# Antibody Fv mutants against ferrous iron transport protein A

Target, ferrous iron transport protein A from Fusicatenibacter (possibly one domain of it): MLSLNETKAGEACTIKWMTGMPETMDYIRSCKVSEGKDVRVISRIFGGVIVSVENRRILISDDAARRIKV

Starting Fv: VH: QVQLVQSGAEVKKPGSSVKVSCKASGGSLKHYIVGWVRQAPGQGLEWVGSVYFLLLAANYARKFQGRVTITADKSSNIAYMELTSLRFEDTAVYYCARVPGQPLSDGLLEVLFALDVWGQGTTVTVSS VL: QSALTQPPSASGSPGQSVTISCTGTYNNPDESDVISWYQQHAGKVPKLMIFEVSKRPSGVPDRFSGSKSGNTASLTVSGLQAEDEADYYCSSFDFTAKEFVFGGGTKLTVL

Structure prediction before any mutation:
Amino acid sequence: MLSLNETKAGEACTIKWMTGMPETMDYIRSCKVSEGKDVRVISRIFGGVIVSVENRRILISDDAARRIKV
Amino acid sequence: QVQLVQSGAEVKKPGSSVKVSCKASGGSLKHYIVGWVRQAPGQGLEWVGSVYFLLLAANYARKFQGRVTITADKSSNIAYMELTSLRFEDTAVYYCARVPGQPLSDGLLEVLFALDVWGQGTTVTVSS
Amino acid sequence: QSALTQPPSASGSPGQSVTISCTGTYNNPDESDVISWYQQHAGKVPKLMIFEVSKRPSGVPDRFSGSKSGNTASLTVSGLQAEDEADYYCSSFDFTAKEFVFGGGTKLTVL
Repeated sequence: MLSLNETKAGEACTIKWMTGMPETMDYIRSCKVSEGKDVRVISRIFGGVIVSVENRRILISDDAARRIKV
Repeated sequence: QVQLVQSGAEVKKPGSSVKVSCKASGGSLKHYIVGWVRQAPGQGLEWVGSVYFLLLAANYARKFQGRVTITADKSSNIAYMELTSLRFEDTAVYYCARVPGQPLSDGLLEVLFALDVWGQGTTVTVSS
Repeated sequence: QSALTQPPSASGSPGQSVTISCTGTYNNPDESDVISWYQQHAGKVPKLMIFEVSKRPSGVPDRFSGSKSGNTASLTVSGLQAEDEADYYCSSFDFTAKEFVFGGGTKLTVL
């Protein structure tokens, strides 16, 4: 099991587990990033990971990405 | 409406350095990425690099790696671009511009990968 | 190592339509989804006209439209007006090199 910040660009992942403050997790879920969701890592830049999910490009900071298991 | 106002024109000698500032008014840059684009006389647009204000994370175009430093001061709402070891071909108008997006939560930003608000430009002339 | 190729010039008569192409050699298919277009009048700053291939910012007239087919993005300017005479640049983001890439620009002349 890897954290999202340990994935490679171009890699498709399914989110298995998420931890953190409830309001942060609720916001992440509102972006369609939740348990069972498929995301694709586009690039590692700006101190985080850019993922594609449902035609949105979301920069997830390294701190937040460490709390997302894939 | 966010407006970006840049520092004034500079005339520099080869081998010296220049530092251009870009201040936002009418809104904060705290949650945004600010980029730098230059345009030499009669030429097209060329990317220099960027800084993400929230994390102070900078990224530089390969052409400028080692000669450019891009920084941000969140409290003053100012980005800076410093270019060193100036050459004649560095003569250009230097623009700052905002990458639009939506802050979603702590550490999450939707990024639209475009440049929606531009500064007025700063002319840098490298001349002996 | 993305690259964007535009024709150096385009022209049309008032009231006509003109299409400017932007062909990419993309490292990553996501790069073709983040195409933007900029208008620059002589001596002026660039202005964002289209982002994410086909979306218009507020204040940009709907006679400016964007599309793509394969690796080629297109900016179409319909109902040409004299003030449309400008340089037009396409842009994308190279997610591997981690930098914005610009096309060489197209000078649009209104005859």

The site spans a helical patch around target Y27, I28 and C31, a strand and loop from I42 to G47, and the R56 to S61 strand, which pairs with the CDR-H3 backbone. Numbering is sequential along each chain, without an antibody scheme.

All structures and effects here come from comparing computer predictions, and none is measured. Each mutant is built on the reference, the best design so far.

## 1. Heavy-chain I33->L and L104->F

I33 in CDR-H1 rests on target F46, and L104 in CDR-H3 on target C31 and I58. Computed binding is about unchanged. L33 keeps F46, while F104 moves to Y27. Heavy-chain L108 and L109 lose packing on the target strand, so the aromatic contact may only compensate.

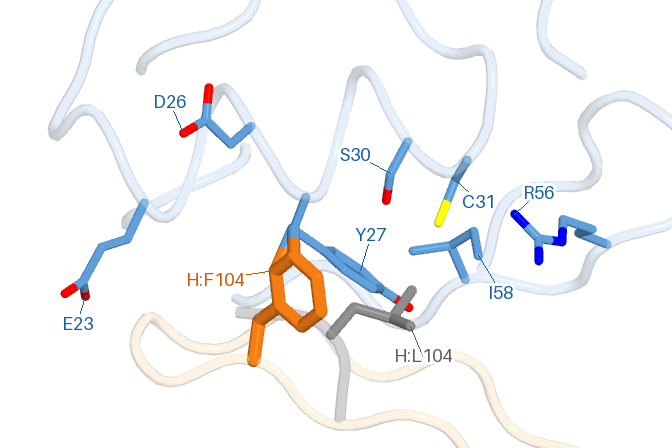
Heavy-chain L104->F near target Y27, C31 and I58, with the old side chain gray, the new one orange and target residues blue. These views use one predicted model apiece and draw its polar contacts as dashes; the text follows the consensus of the predictions, so the two can differ.

## 2. Heavy-chain P100->L and G107->D, light-chain P29->V

Neither proline (CDR-H3 and CDR-L1) has a steady target contact, and G107 in CDR-H3 forms a backbone hydrogen bond with target S61. The modelled interface improves, and this mutant becomes the reference.

D107 keeps that bond, adds a side-chain hydrogen bond to S61 and packs on S61 and A64. This plausibly outweighs the nearby like charge of target D63 and the loss of light-chain D30's salt bridge to target R40. L100 and V29 make no steady contact but could contribute through loop shape.

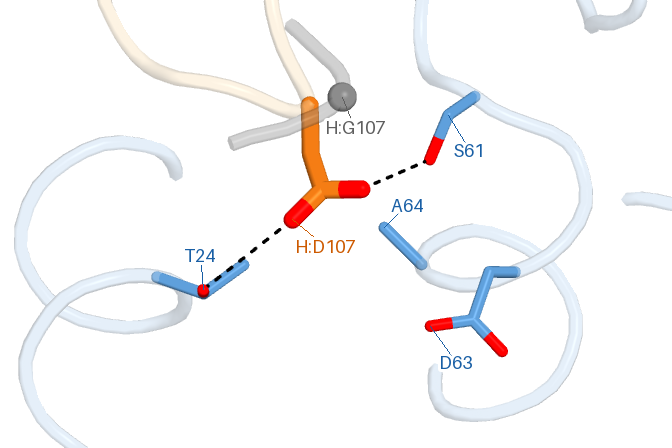
Heavy-chain G107->D beside target T24, S61, D63 and A64.

## 3. Heavy-chain L104->E and L108->I

In CDR-H3, L104 touches target C31, and L108 lies against I28, C31, I58 and I60. The predicted effect is neutral. E104 hydrogen-bonds to Y27 and packs on it, while I108 contacts Y27 and I28. Gains on the helix may balance losses on the strand.

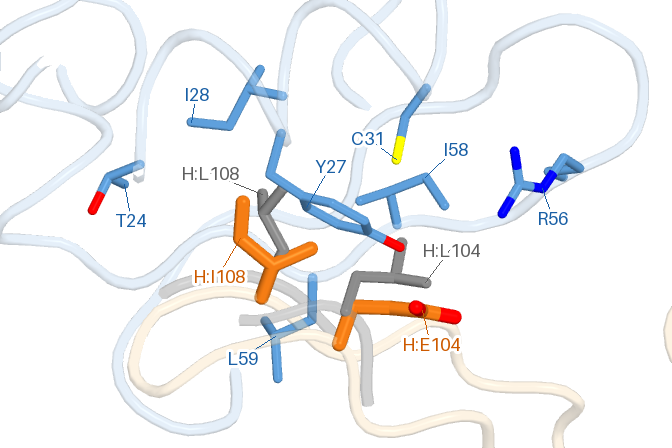
Heavy-chain L108->I and L104->E among target Y27, I28, C31 and I58.

## 4. Heavy-chain D107->T, L109->W and E110->W

D107 holds target S61 and A64, L109 pairs with and packs on target L59, and E110 forms a salt bridge with R56 and touches I58. Computed binding goes down sharply.

The backbone bonds survive, but T107 lacks the side-chain bond to S61, and W110 merely leans on R56. W109 still covers L59. The missing salt bridge and the bulk of adjacent tryptophans are both plausible causes.

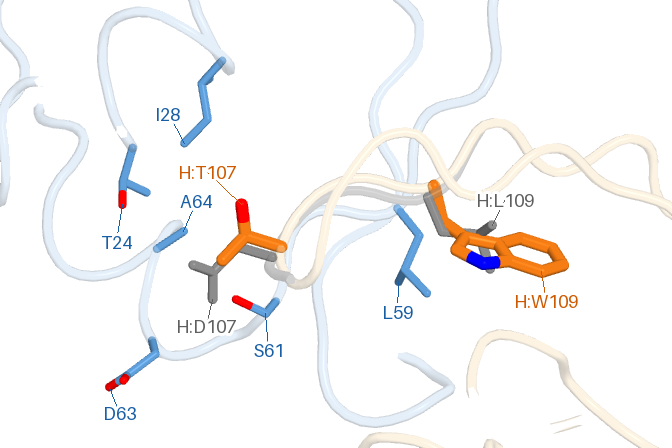
Heavy-chain D107->T and L109->W near target L59, S61 and A64.

## 5. Heavy-chain L55->I and F113->I, light-chain D33->G

L55 in CDR-H2 touches target G47 and S61. F113 in CDR-H3 covers target F46, I50 and R57, and D33 in CDR-L1 forms a salt bridge with R57. The modelled interaction gets weaker. I55 retains only G47, while I113 and G33 hardly reach R57. Smaller side chains probably leave that arginine and its hydrophobic neighbours poorly covered.

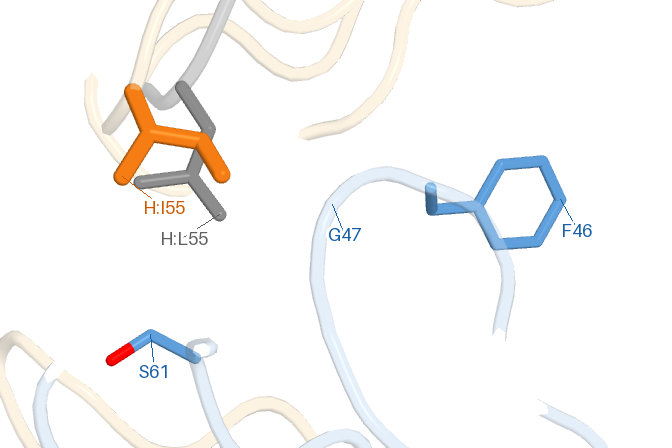
Heavy-chain L55->I beside target F46, G47 and S61.

## 6. Heavy-chain A57->K, light-chain V34->L

A57 in CDR-H2 contacts target F46, and V34 in CDR-L1 contacts target R57. By the model, the mutant is about as likely to bind as the reference. Both contacts persist and K57 also reaches G47, but light-chain F95 loses its backbone bond to target S43. Both positions seem to have room for longer side chains.

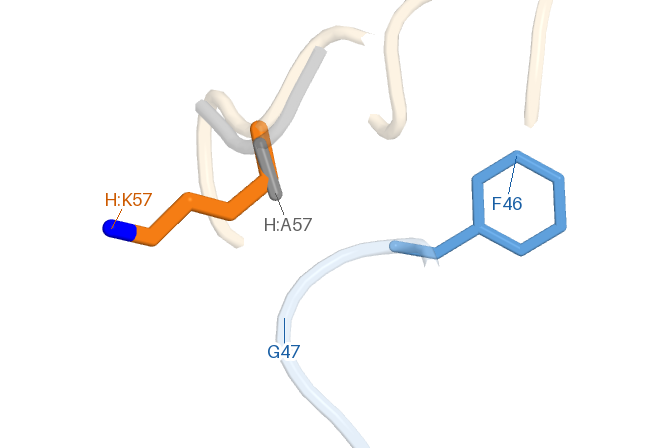
Heavy-chain A57->K next to target F46 and G47.

## 7. Heavy-chain V111->I, light-chain D33->L

V111 in CDR-H3 pairs its backbone with target R57, whose charge D33 complements. Computed binding stays roughly level. I111 adds packing on F46 and L59, whereas L33 gives up the salt bridge. Light-chain D30 regains its bridge to target R40 and some heavy-chain packing slips, so the changes may cancel.

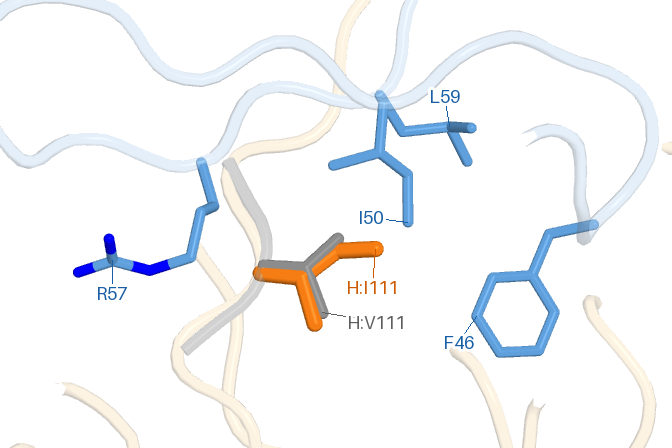
Heavy-chain V111->I among target F46, I50, R57 and L59.

## 8. Heavy-chain L108->I, light-chain V34->L

L108 sits against target I28, C31, I58 and I60, and V34 against target R57. The predicted effect is positive, and both mutations enter the reference.

I108 shifts to Y27 and I28, and L34 stays on R57. Light-chain D33 loses its salt bridge and F95 its backbone bond, so the contacts do not explain the gain. Each mutation was part of a neutral mutant earlier, and neither can take the credit alone.

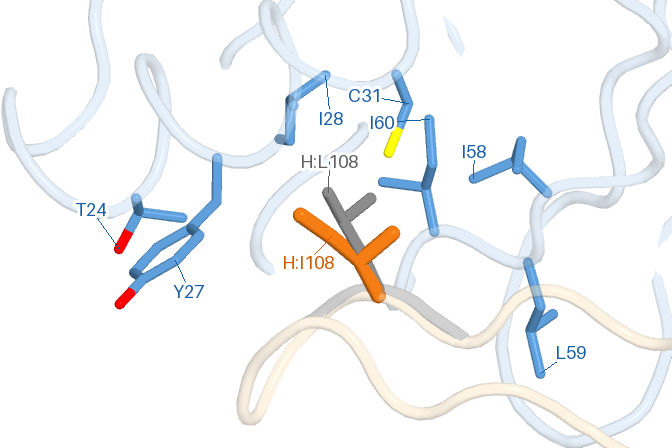
Heavy-chain L108->I surrounded by target Y27, I28, C31, I58 and I60.

## 9. Heavy-chain L55->Y and N59->F, light-chain F93->I

L55 touches target G47 and S61. N59 in CDR-H2 hydrogen-bonds to the target F46 backbone and, like F93 in CDR-L3, packs on I45. The modelled interface deteriorates.

Y55 keeps the same partners, F59 replaces the hydrogen bond with packing, and I93 has no steady contact. Light-chain K98 also stops packing on I45, suggesting a looser hold on this part of the target.

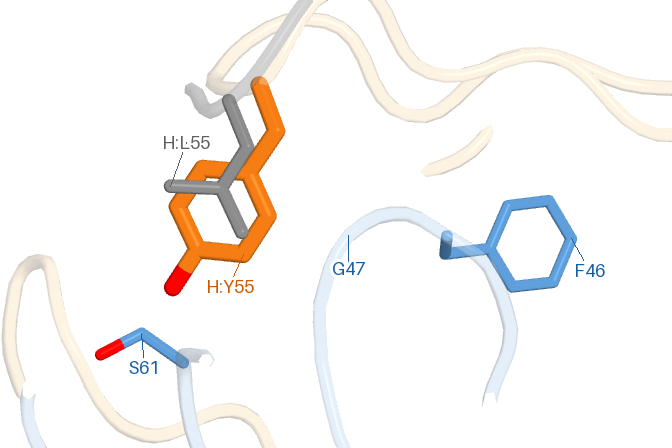
Heavy-chain L55->Y near target F46, G47 and S61.

## 10. Heavy-chain L109->R, light-chain F95->Y

L109 lies on target L59, and F95 in CDR-L3 on target I42 and S43. This mutant is much less likely to bind, by the model. Both new residues keep those contacts, though heavy-chain E110 loses packing on target R56. The contacts explain little, but a charge beside hydrophobic L59 or a hydroxyl near I42 could be costly to shield from water.

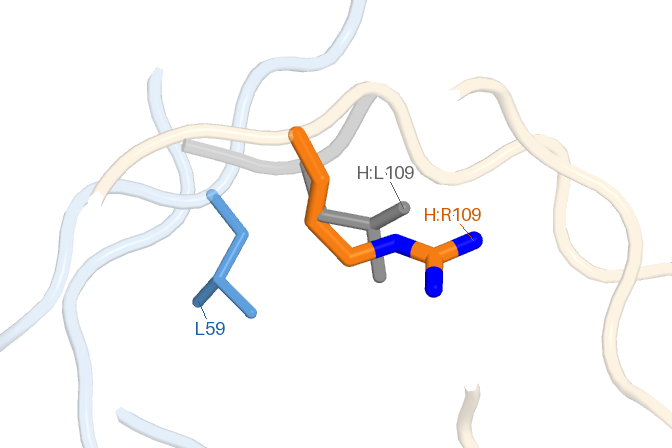
Heavy-chain L109->R against target L59.

## 11. Heavy-chain L55->F, N59->L and D107->Y

L55 contacts target G47 and S61, N59 bonds to the F46 backbone, and D107 bonds to S61 while touching T24 and A64. The predicted effect is strongly negative.

F55 keeps its partners, but L59 and Y107 in the heavy chain lose the side-chain hydrogen bonds, and heavy-chain F113 comes off target R57. With both new rings near target S61, crowding may add to the cost.

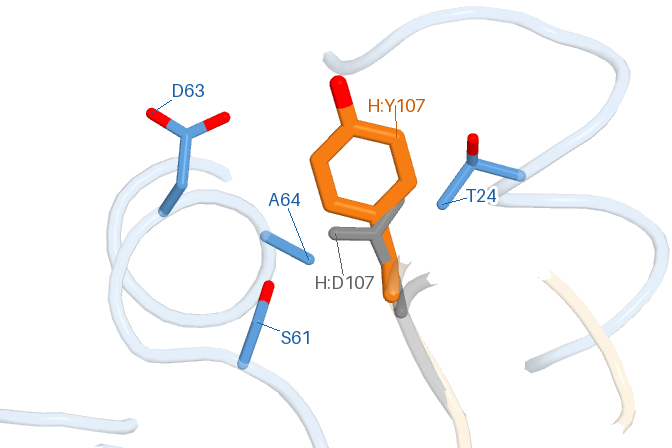
Heavy-chain D107->Y beside target T24, S61, D63 and A64.

## 12. Heavy-chain L54->P, light-chain A97->K

Neither L54 in CDR-H2 nor A97 in CDR-L3 touches the target steadily. The modelled interaction gets stronger, making this the new reference. The replacements have no steady contacts either, although heavy-chain L104 gains target Y27. The benefit is presumably indirect, perhaps from proline stiffening CDR-H2.

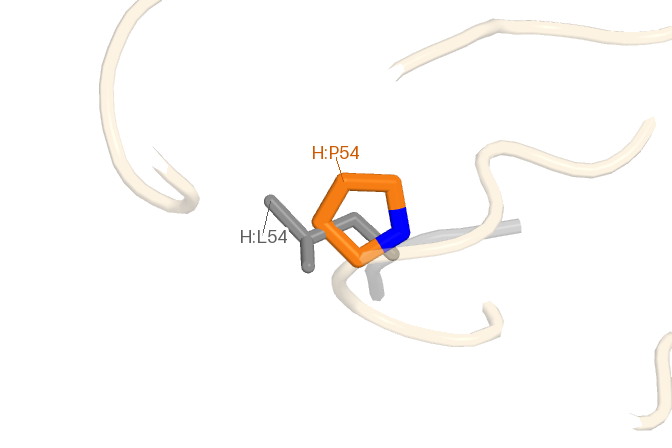
Heavy-chain L54->P, with no target residue close enough to draw.

## 13. Heavy-chain V111->E, light-chain K98->R

V111 pairs with the target R57 backbone, while K98 in CDR-L3 bonds to the target R44 backbone and packs on I45. Computed binding goes down steeply.

E111 keeps the pairing but forms no salt bridge, and R98 loses the R44 bond. Since isoleucine at heavy-chain 111 reached target F46 and L59, glutamate probably places an unpaired charge in hydrophobic surroundings.

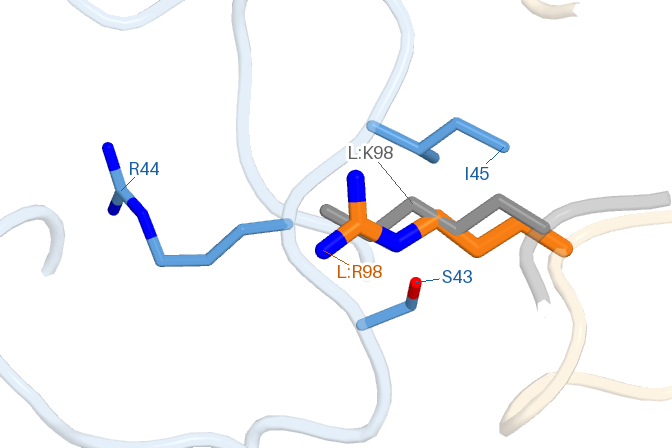
Light-chain K98->R alongside target S43, R44 and I45.

## 14. Heavy-chain E110->K, light-chain L34->D

E110 forms a salt bridge with target R56 and packs on I58, while L34 now only grazes target R57. The mutant is less likely to bind, by the model. K110 abandons R56 and contacts C31 and I58. D34 gains a salt bridge to R57, which apparently cannot make up for the charge reversal beside R56.

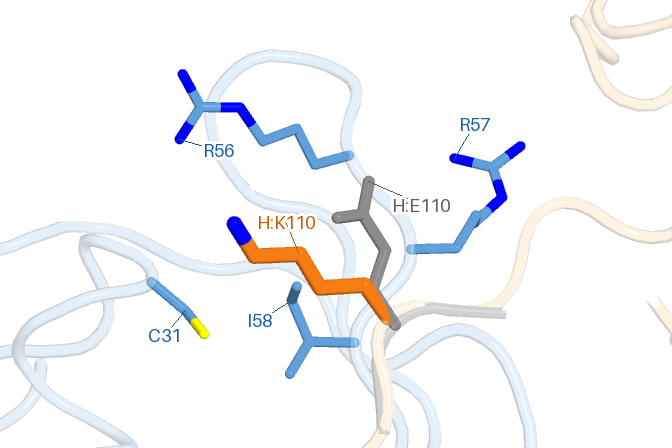
Heavy-chain E110->K near target C31, R56, R57 and I58.

## 15. Heavy-chain Y52->M, I108->T and L109->E

Y52 in CDR-H2 spans target F46 and L59, I108 touches Y27 and I28, and L109 also covers target L59. The predicted effect is negative. M52 keeps its partners, but T108 loses Y27 and E109 retains only its backbone bond. Polar side chains likely suit this hydrophobic surface poorly.

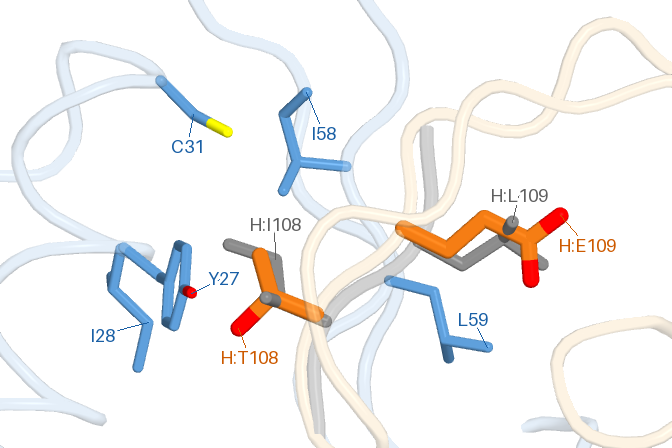
Heavy-chain I108->T and L109->E near target Y27, I28 and L59.

## 16. Heavy-chain S50->E, L104->I and D107->M

S50 in CDR-H2 just brushes target F46, L104 rests on Y27 and C31, and D107 engages T24, S61 and A64. The modelled interface deteriorates.

I104 keeps its contacts, M107 loses the side-chain bond to S61, and E50 presses a charge against F46. That charge may disturb its neighbours, as heavy-chain N59 loses its bond to F46. The salt bridge from light-chain E52 to target R57 also disappears.

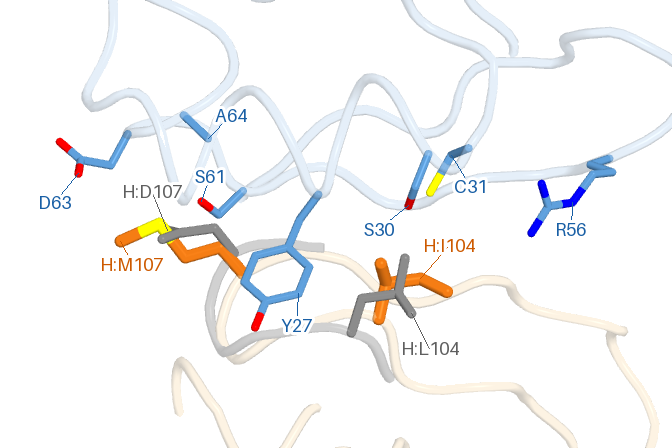
Heavy-chain D107->M and L104->I with target Y27, C31, S61 and D63.

## 17. Heavy-chain E110->D, light-chain L34->I

E110 packs on target R56 and I58 and forms a salt bridge with R56, while L34 is marginally in touch with target R57. The modelled interaction gets weaker. D110 keeps the bridge and I58 but no longer packs along R56, and I34 contacts R57. Glutamate's length may matter as well as its charge, though I34 could share the blame.

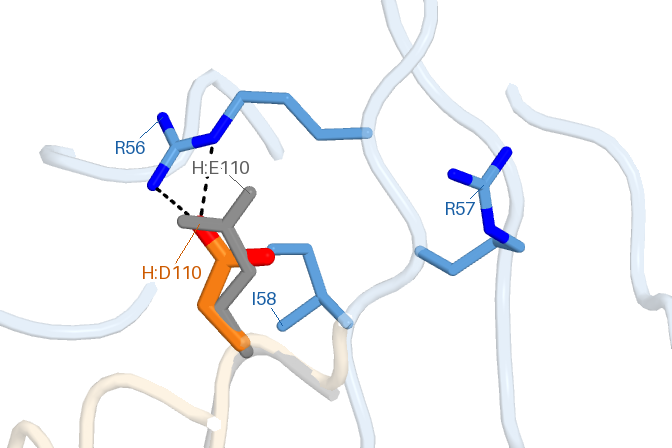
Heavy-chain E110->D beside target R56, R57 and I58.

## 18. Heavy-chain I33->L, D107->T and I108->F

I33 touches target F46, D107 engages T24, S61 and A64, and I108 lies on Y27 and I28. Computed binding hardly moves.

L33 keeps F46, and F108 reaches I28, I58, I60, A64 and I68. This broader packing may offset the side-chain hydrogen bonds lost at heavy-chain 107 and 59, and L109's lost packing on target L59.

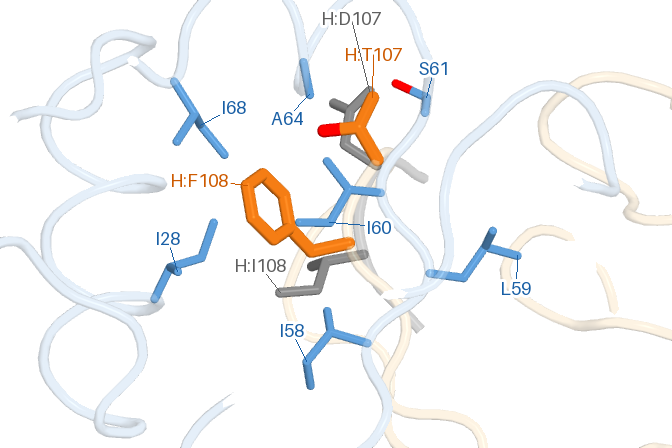
Heavy-chain I108->F and D107->T among target I28, I58, I60, S61, A64 and I68.

## The final design and what the target wants

Mutant 12 is the best overall, carrying heavy-chain L54->P, P100->L, G107->D and L108->I with light-chain P29->V, V34->L and A97->K. It is much more likely to bind than the starting Fv, by the model, and its interface is predicted confidently.

Final Fv: VH: QVQLVQSGAEVKKPGSSVKVSCKASGGSLKHYIVGWVRQAPGQGLEWVGSVYFPLLAANYARKFQGRVTITADKSSNIAYMELTSLRFEDTAVYYCARVLGQPLSDDILEVLFALDVWGQGTTVTVSS VL: QSALTQPPSASGSPGQSVTISCTGTYNNVDESDLISWYQQHAGKVPKLMIFEVSKRPSGVPDRFSGSKSGNTASLTVSGLQAEDEADYYCSSFDFTKKEFVFGGGTKLTVL

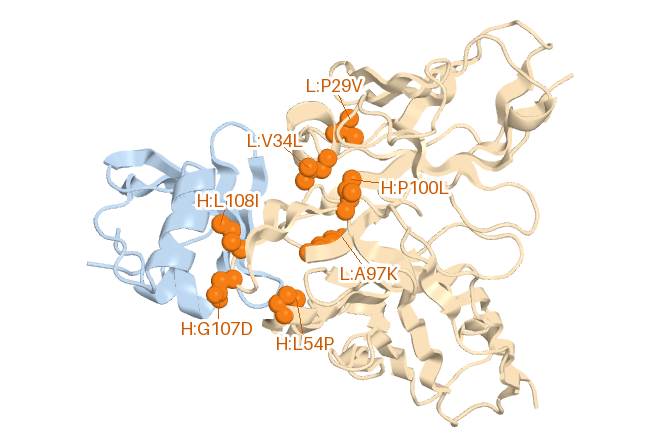
The final complex, with the target pale blue, the binder pale orange and side chains that differ from the start as orange spheres.

The predictions favor a CDR-H3 whose backbone at heavy-chain 107, 109 and 111 pairs with target S61, L59 and R57. Along it, they favor aspartate at 107 for S61 (threonine is tolerated in one combination), a hydrophobic residue at 108 for the I28 patch, leucine at 109, glutamate at 110 for R56, valine or isoleucine at 111, and phenylalanine at 113 over I50 and R57.

Around target I42 to G47, they favor keeping the packing of heavy-chain Y52 and L55 and light-chain F93 and F95, with heavy-chain N59 and light-chain K98 bonding to the target backbone. Light-chain E52 supplies a counter-charge for target R57. Heavy-chain 33, 57 and 104 appear more permissive.

The predictions argue against charges at heavy-chain 50, 109 and 111, replacing heavy-chain E110, and bulky residues at heavy-chain 55 and 107. Every mutant combines mutations, so these preferences remain inferences.